# A minibinder for a mixed helix-and-strand site on a transmembrane protein

The target is a protein annotated as a transmembrane protein from a 50 kb inversion clade; the chain used here may be only one domain of it. The site is a chemical patchwork. Greasy side chains from helices and strands lie next to arginines, lysines and glutamates, so a binder has to cover oil without burying charge unpaired. It also has to line up with the exposed backbone of a target strand. Every structure and every binding outcome on this page is computed by a prediction model, not measured.

Target sequence: MFIKEGTHRTLKEEMRKSMFYEITLEQKWEQVFSCDNNDGKKGNTVNVDAVVQKEVVVIAGWEAMMDNKMDVAESFLWFNSMNNVGEKNSVGLSMAIVERMKWEEERVGWLGGKEKGFQVKKVEEFEGTNKGWKKFGCYVLVETFVIKRLDGGIVLTYAFKHHHQLRSKWE

Starting minibinder, 80 residues: MRRSRDDDARLRRYLRRADRLARELFREAFSGRRIPDFDDGTQTNPSIKFYFNPDGFFFYYRDPDTGEYHELGVERFPAQ

The two are predicted to dock like this:
């Protein structure tokens, strides 16, 4: 058993009711700051100032929180989310999955501190020619573990932000 | 009753073996990932698909180039 959804079950119940799951790792560039220059009055300098959340776990469309209690007998880590009407969704992940996700978090430079995020604070200069610029964006590389059921339904996503992988785009 | 306890003990042993296999497979998973081009959309890396049924645990690797699944490992439970 590697993934548990919802209500706690006995070992036999879990074996009979377990389903197929798929785990993938996705990468994309996420915009964390933008600035328009439609009237051309901003000049050639943009001050980037953004706070970026280190990691996000989502269950059923809502941000999930890690339960600090561990099921020692089964080596699971639980995550819980709550929607706007108070309905709770819970997912338990095997430590085999959790350790791989934590290894990825360490690889991208998040050492096990209490920081919840990082600040992107820098000055960017447009070096284009006579045309100028209309839009500026600052992007961070995001890696996301996506866990799906056989029917394609998303069980949980676990996203990590690369605080050393930033790119700027002028349009 | 005693038969039920023996079945639980066997099942837990197979779960521990499946856990050890999974840790090894997950360690190697996603190792060939690449950073997408800036203007590209989301890029998906190789996946591990696993099944859990009365016969055991079944682990498959999906080849990102072909989309085909290849069996990586199986932990079978004792006969019914």
């Amino acid at each position: 058993m590697f993934i548990k959804e919802g209500t706690h079950r006995t070992l036999k119940e879990e074996m009979r009711k377990s389903m197929f799951y798929e785990i993938t790792l996705e990468q994309k560039w996420e915009q964390v700051f933008s600035c328009d220059n439609n009237d051309g009055k901003k000049g050639n300098t943009v001050n980037v100032d953004a706070v970026v959340q280190k990691e996000v776990v989502v269950i059923a469309g809502w941000e999930a929180m890690m339960d600090n209690k561990m099921d020692v007998a089964e080596s699971f880590l639980w995550f819980n989310s709550m929607n706007n009407v108070g309905e709770k969704n819970s997912v338990g992940l095997s430590m085999a999955i959790v350790e791989r996700m934590k290894w990825e978090e360490e690889r991208v430079g998040w050492l096990g501190g209490k920081e919840k995020g990082f600040q992107v604070k820098k000055v960017e200069e447009f070096e284009g020619t006579n045309k100028g610029w209309k839009k500026f964006g600052c992007y961070v590389l995001v890696e996301t573990f996506v866990i799906k059921r056989l029917d394609g339904g998303i069980v949980l996503t676990y996203a990590f932000k690369h605080h050393h992988q930033l790119r700027s785009k002028w349009e | 009753m005693r038969r039920s306890r023996d079945d639980d003990a066997r099942l837990r042993r197979y779960l521990r073996r499946a856990d050890r296999l999974a840790r090894e497979l997950f360690r190697e998973a996603f190792s060939g990932r690449r950073i997408p081009d800036f203007d590209d959309g989301t890029q998906t890396n190789p996946s591990i698909k696993f099944y859990f049924n009365p016969d055991g645990f079944f682990f498959y690797y999906r080849d990102p180039d072909t989309g085909e699944y290849h069996e990586l490992g199986v932990e079978r439970f004792p006969a019914q």

The binder lays helix 1 across the target's Phe2, Leu11 and the stretch from Ala96 to Arg100. A long loop, roughly residues 29 to 46, crosses the target's strands, and the binder's first strand runs along target residues 19 to 23. The baseline is the best design so far, and each candidate is compared with it.

## End of helix 1 and the loop that follows

The first candidate carries F26D and R33Y. Phe26, near the end of helix 1, covers the target's Ile23, Ala96, Ile97 and Arg100, and its backbone hydrogen-bonds to Arg100. Arg33, in the loop, forms salt bridges with target Glu104 and Glu143, though Arg100 and Arg107 are like charges nearby. Together, F26D and R33Y seem to diminish predicted affinity by a large margin, and the baseline stays. The model finds no placement it trusts, so there are no new contacts to read. Asp26 probably suits the greasy patch poorly, and Tyr33 cannot replace the lost charge, but the two effects are not separated.

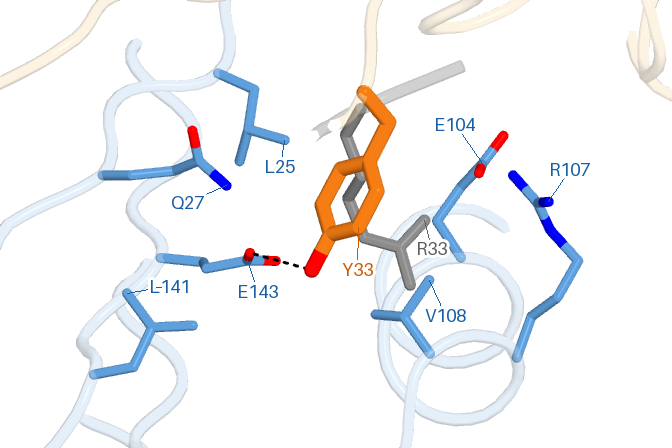
Close-up of R33Y, with the old side chain gray, the new one orange and target residues, including Glu104, Arg107 and Glu143, in blue. Only one of the repeated predictions is pictured each time, with dashes for its possible hydrogen bonds; the text goes by what most predictions agree on, which may be fewer bonds.

The next candidate carries F30V and Y51F. Phe30, in the loop, rests against the target's Ile23, Thr24, Leu25 and Phe145; Tyr51, on the first strand, sits on Phe20. The binding call for F30V with Y51F against the target is a predicted loss, and the baseline stays. Val30 now meets only target Glu104, while Phe51 keeps Phe20. Nearby, Phe26 trades Ala96, Ile97 and its backbone hydrogen bond for Phe145. Valine is probably too small to cover what Phe30 covers.

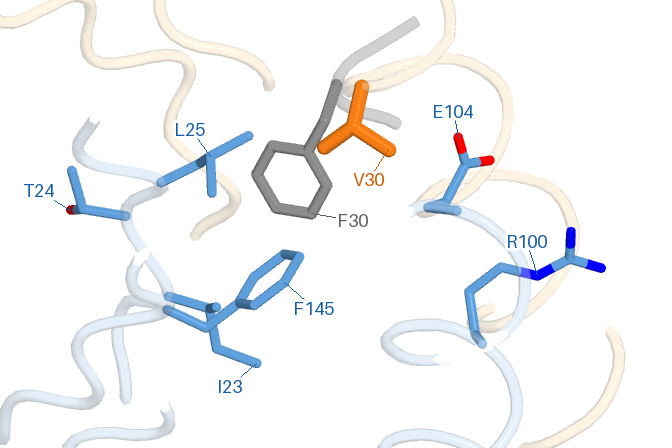
Close-up of F30V beside target residues Ile23, Leu25, Glu104 and Phe145.

## The loop and the second strand

This candidate combines I35H, P46L and F57M. Ile35, in the loop, packs against the target's Trp29 and Leu141. Pro46 has no lasting contact, and Phe57, on the second strand, covers Met1 and Phe2. Carrying I35H, P46L and F57M, the complex is predicted to be less stable than the baseline, which stays. His35 keeps Leu141 but loses Trp29, and Met57 keeps only Phe2. Leu46 gains a backbone-to-backbone hydrogen bond with target Leu25, while Asn45 loses its side-chain bond to that residue's backbone. Histidine's polarity may be a poor match for Trp29 and Leu141, though three edits share the result.

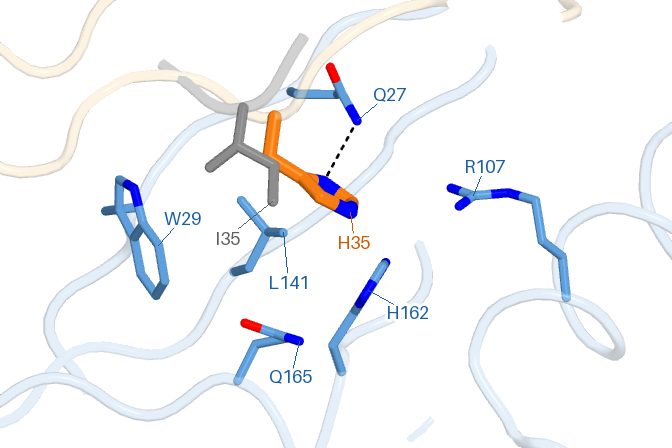
Close-up of I35H beside target residues Trp29, Leu141 and Gln165.

## Helix 1 and the tip of the loop

This candidate has A22L and G41V. Ala22, on the helix, touches target Phe2; Gly41, in the loop, makes only slight contact with Gln27. The A22L and G41V variant is a keeper, predicted to bind the target better, and it becomes the baseline. Leu22 still covers Phe2, and Val41 touches nothing steadily. Arg34's backbone gains a hydrogen bond to target Gln27, but Phe26 loses Ala96 and its backbone bond to Arg100. A larger nonpolar side chain over Phe2 may help, but the contacts do not fully explain the gain.

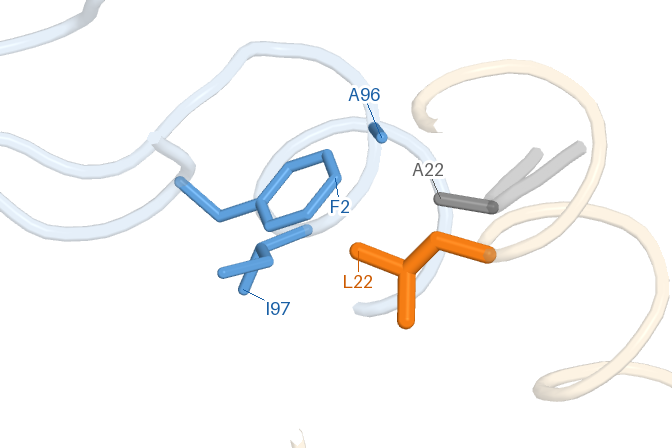
Close-up of A22L beside target residues Phe2, Ala96 and Ile97.

## Loop and both strands

Here the edits are Q43R, K49I and F57L. Gln43, in the loop, packs against and hydrogen-bonds with target Gln27. Lys49, on the first strand, lies on Phe20, and Phe57 only grazes Met1. Introduced into the baseline, Q43R, K49I and F57L produce a predicted gain in binding to the target, and the trio is carried forward. Arg43 pairs with Gln27 backbone to backbone, Ile49 reaches both Phe20 and Glu22, and Leu57 settles on Phe2. Binder Leu15 also gains Met1, while Tyr69 loses its hydrogen bond to Glu22. Nonpolar isoleucine probably suits Phe20 better than charged lysine does, but no single edit can claim the gain.

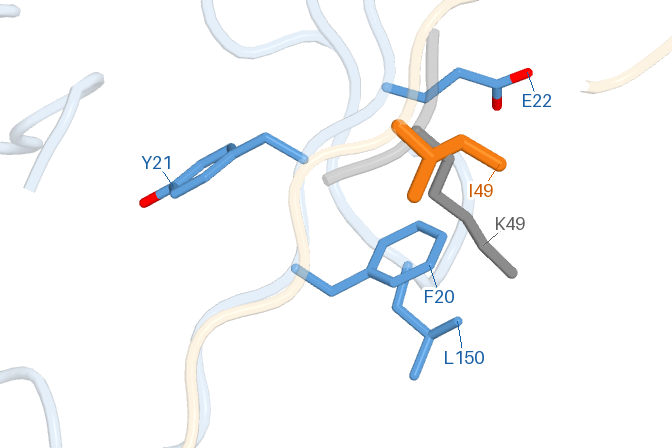
Close-up of K49I beside target residues Phe20, Tyr21, Glu22 and Leu150.

## The Trp29 pocket and the end of the first strand

The edits are I35E and F52V. Ile35 covers the target's Trp29, Leu141 and Gln165. Phe52, late in the first strand, covers Met1, Leu11, Glu14 and Met15, and pairs with Met19 backbone to backbone. Together, I35E and F52V seem to diminish predicted affinity, so the baseline stays. Glu35 keeps Leu141 and gains a salt bridge with target Arg167. Val52 touches only Phe2 and loses the Met19 pairing. The new salt bridge apparently does not repay the nonpolar cover given up at the two positions.

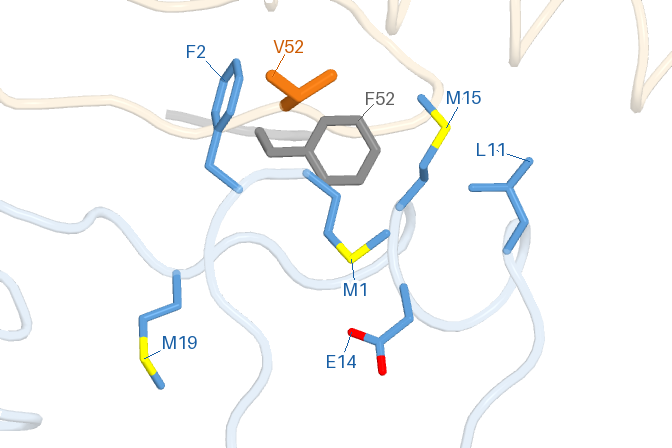
Close-up of F52V beside target residues Met1, Leu11, Met15 and Met19.

## Loop backbone and second strand

This candidate carries R34K and F59M. Arg34 hydrogen-bonds to target Gln27 through its backbone, and Phe59, on the second strand, sits on Phe2. The binding call for R34K with F59M against the target is a loss, again a prediction, and the baseline stays. Lys34 keeps the backbone bond, but Met59 has no lasting contact. Elsewhere, Phe52 loses Glu14 and its pairing with Met19. Losing the aromatic ring over Phe2 is the likelier cause, since the contact at 34 is unchanged.

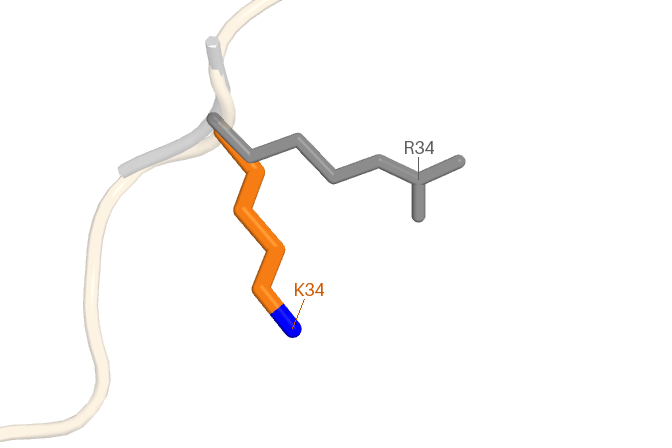
Close-up of R34K, where no target residue is close enough to be drawn.

## The far loop and the middle of the first strand

Now the edits are F38Y and F50V. Phe38, in the loop, covers the target's Trp29, Tyr139, Arg167 and Lys169. Phe50, mid-strand, covers Ile3, Tyr21 and Ile23, and pairs with Tyr21 backbone to backbone. Carrying F38Y and F50V, the complex is predicted to be far less stable than the baseline, which stays. Tyr38 loses only Tyr139. Val50 shifts to Phe2 and keeps the backbone pairing. Asp37 also loses its backbone hydrogen bond to Trp29. These changes look too modest to explain so large a drop.

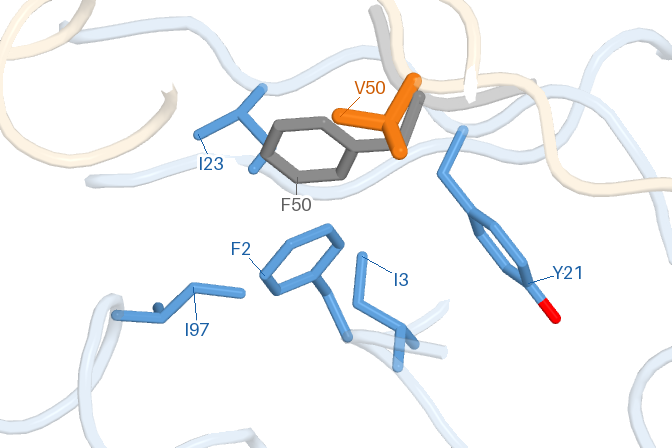
Close-up of F50V beside target residues Phe2, Ile3, Tyr21 and Ile23.

## Back to the loop after helix 1

This candidate has F30I and R34A. Phe30 now covers the target's Thr24, Leu25 and Phe145, and Arg34's backbone still bonds to Gln27. The F30I and R34A variant is a drop, predicted to bind the target worse, and the baseline stays. Ile30 keeps Phe145 and meets Glu104, but leaves Thr24 and Leu25. Ala34 keeps the backbone bond. Phe52 again loses Glu14 and its Met19 pairing. As with valine at position 30, a smaller side chain without a ring probably covers too little.

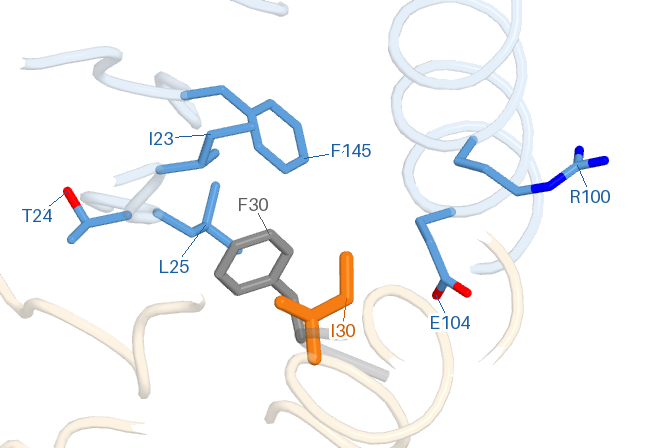
Close-up of F30I beside target residues Thr24, Leu25, Glu104 and Phe145.

## The length of helix 1

The edits are L15F, D19E and A29G. Leu15 packs against target Met1 and Leu11, Asp19 only brushes Phe2, Ser94 and Ala96, and Ala29, just past the helix, hydrogen-bonds to Arg100 through its backbone. Introduced into the baseline, L15F, D19E and A29G produce a large predicted loss in binding to the target, and the baseline stays. Phe15 adds Met15, and Glu19 gains a hydrogen bond to Ser94. Gly29 loses its contact, and Phe52 loses its pairing with Met19. The added helix contacts do not explain the loss; its cause stays open.

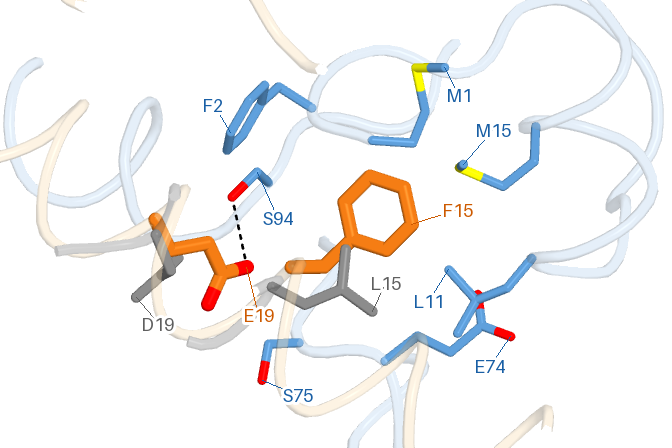
Close-up of L15F and D19E beside target residues Met1, Leu11, Met15 and Ser94.

## Strand pairing and the Phe2 cover

This candidate carries R43E, I48Q and L57K. Arg43 and Ile48 pair backbone to backbone with target Gln27 and Ile23, and Leu57 covers Phe2. Together, R43E, I48Q and L57K seem to diminish predicted affinity greatly, so the baseline stays. The whole binder shifts. Glu43 and Gln48 make only fleeting contacts, Lys57 makes none that last, and the helix's Leu11 and Leu15 both leave target Leu11. Charge at 57 probably suits Phe2 badly, but which edit moves the binder is unclear.

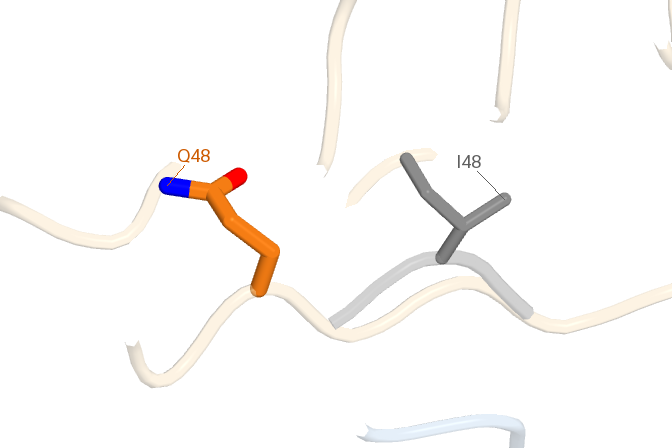
Close-up of I48Q with the old binder laid onto the new pose, where no target residue is close enough to be drawn.

## Two faces of helix 1

The edits are A18R and F26I. Ala18 lightly touches target Met1 and Phe2. Phe26 covers Ile23, Ile97 and Arg100, and its backbone bonds to Arg100. The binding call for A18R with F26I against the target is a predicted loss, and the baseline stays. Arg18 finds no lasting contact. Ile26 keeps Ile97 and Arg100 but loses Ile23 and the backbone bond. Isoleucine is smaller than phenylalanine and probably fills this patch less well.

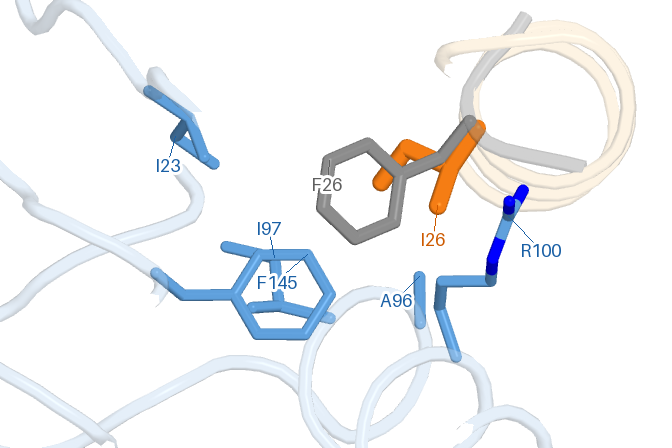
Close-up of F26I beside target residues Ile23, Ile97, Arg100 and Phe145.

## The loop leading into the first strand

This candidate has T42V and N45E. Thr42 touches target Glu26. Asn45 packs on Leu25, pairs with it backbone to backbone, and uses its side chain to hydrogen-bond Gln27 and the backbone of Leu25; its own backbone also bonds to Thr24. Carrying T42V and N45E, the complex is predicted to be less stable than the baseline, which stays. Val42 gains backbone pairing with Gln27, but Glu45 holds nothing steadily. The loss of the Asn45 network is the likely reason, as the charged glutamate does not rebuild it.

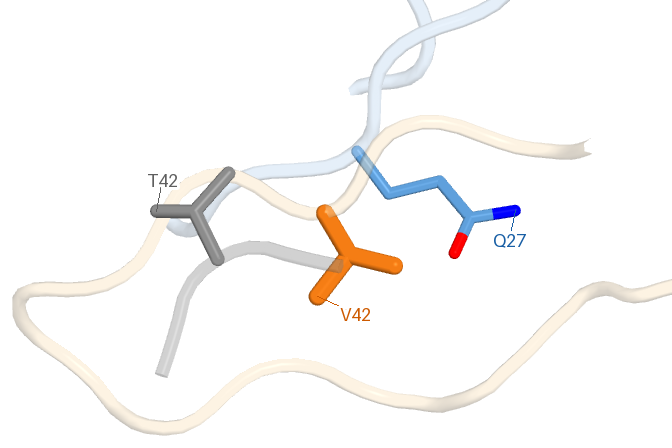
Close-up of T42V with the old binder laid onto the new pose, beside target residue Gln27.

## Far loop and first strand together

Here the edits are F38P, I49A and F50I. Phe38 covers the target's Trp29, Tyr139, Arg167 and Lys169; Ile49 covers Phe20 and Glu22; Phe50 covers Ile3, Tyr21 and Ile23 and pairs with Tyr21. The F38P, I49A and F50I variant shows no gain and no loss in predicted binding, and the baseline stays. Pro38 keeps Trp29 and Arg167, Ala49 keeps both its contacts, and Ile50 moves to Phe2 with its pairing intact. Small gains and losses may cancel out here.

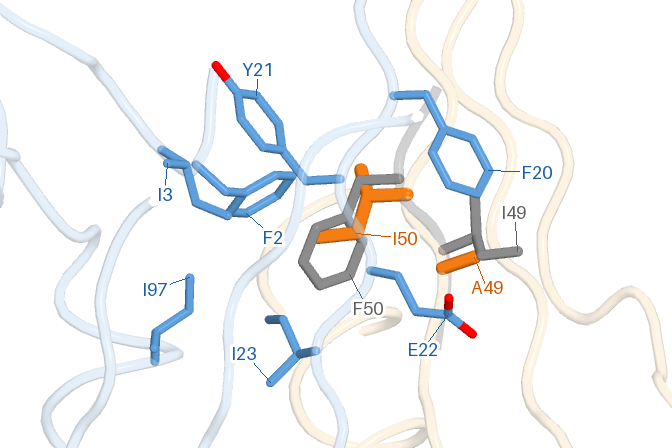
Close-up of F50I and I49A beside target residues Phe2, Phe20, Tyr21 and Glu22.

## Helix 1 and the second strand

The edits are L15I and L57S. Leu15 covers target Met1 and Leu11, and Leu57 covers Phe2. Introduced into the baseline, L15I and L57S produce a predicted loss in binding to the target, and the baseline stays. Ile15 keeps only Met1, and Ser57 has no steady contact. Arg23 also gives up its salt bridge with Glu99 and moves to Arg100. Small, polar serine probably offers Phe2 too little nonpolar cover.

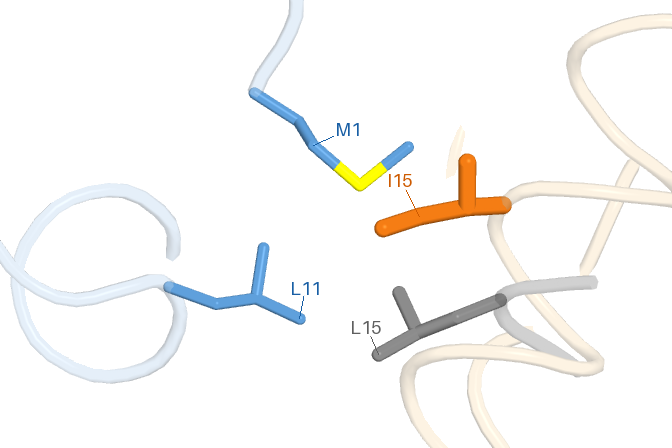
Close-up of L15I beside target residues Met1 and Leu11.

## Middle and end of the first strand

This candidate carries F50I and F52K. Phe50 covers the target's Ile3, Tyr21 and Ile23, and Phe52 covers Met1, Leu11, Glu14 and Met15; they pair backbone to backbone with Tyr21 and Met19. Together, F50I and F52K seem to enhance predicted affinity, and the pair becomes the baseline. Ile50 now covers Phe2 and Met19. The Lys52 side chain hydrogen-bonds to the backbones of Glu14, Met15 and Lys17 while still touching Met1 and Met19. Both pairings survive. Lysine can form polar bonds that phenylalanine cannot, which may account for the gain.

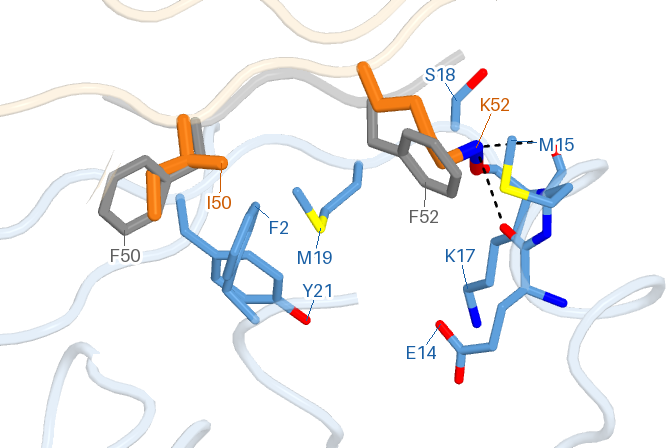
Close-up of F52K and F50I beside target residues Phe2, Glu14, Met15, Lys17 and Met19.

## Helix, loop and strand

The edits are L22H, N45V and I48V. Leu22 covers target Phe2 and Ala96, Asn45 now only packs on Leu25, and Ile48 pairs with Ile23 backbone to backbone. The binding call for L22H, N45V and I48V against the target is a large predicted loss, and the baseline stays. His22 turns to Met1 and Arg100, Val45 keeps Leu25 and adds backbone pairing, and Val48 loses its steady pairing. Ile50 also leaves Phe2 and Met19. Polar histidine is probably a poorer cover for Phe2 and Ala96, but the edits are not separated.

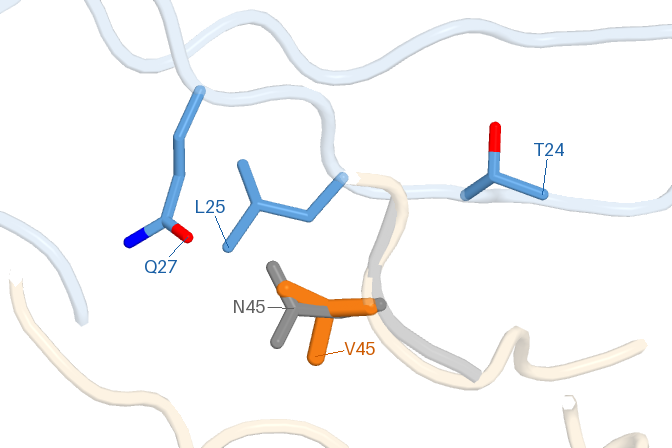
Close-up of N45V beside target residues Thr24, Leu25 and Gln27.

## The best design

The best design is the candidate with F50I and F52K, built on A22L, G41V, Q43R, K49I and F57L. It is predicted to bind far better than the starting design, with a confidently modelled interface.

Final sequence: MRRSRDDDARLRRYLRRADRLLRELFREAFSGRRIPDFDDVTRTNPSIIIYKNPDGLFFYYRDPDTGEYHELGVERFPAQ

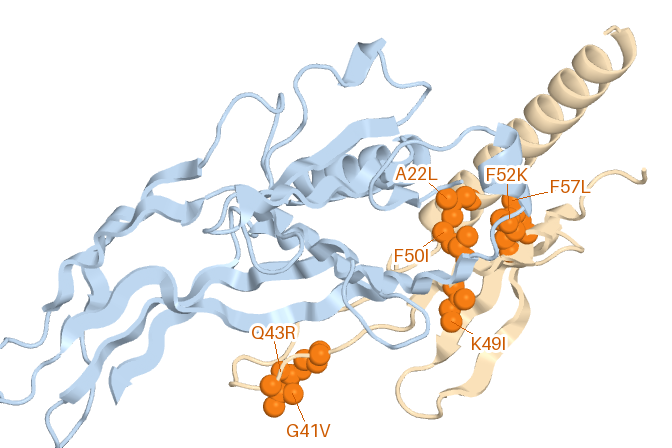
The whole final complex, with the target pale blue, the binder pale orange and the side chains that differ from the start as orange spheres.

## What this target wants from a binder

The predictions favor a nonpolar helix face. Leu22 over Phe2 and Ala96 belongs to a gaining set, and histidine there to a losing one. Leu15 holds Met1 and Leu11; neither phenylalanine nor isoleucine improves on it in the sets tried. Phe26 and Phe30 look like anchors for the patch around Ile23, Leu25, Ile97 and Phe145, since every smaller or charged replacement comes with a predicted loss.

In the loop, Arg33 pairs with Glu104 and Glu143, though its only replacement is tried alongside F26D. Ile35 suits Trp29 and Leu141 better than histidine or glutamate appears to. Position 38 is less settled: proline appears in a neutral set and tyrosine in a poor one.

On the first strand, backbone pairing with residues 19 to 23 is worth protecting. Isoleucine at 49 suits Phe20, and alanine may be tolerated. Position 50 accepts phenylalanine or isoleucine, while valine appears only in a poor set. At 52, lysine's polar bonds look useful, and valine's small side chain does not. On the second strand, Leu57 and Phe59 give Phe2 nonpolar cover.

What to avoid, then, is charge or small polar groups against Phe2, shrunken side chains at 26 and 30, and glutamate at 43 or 45, near target Glu26. Most edits were tried in company, so these are leanings rather than rules.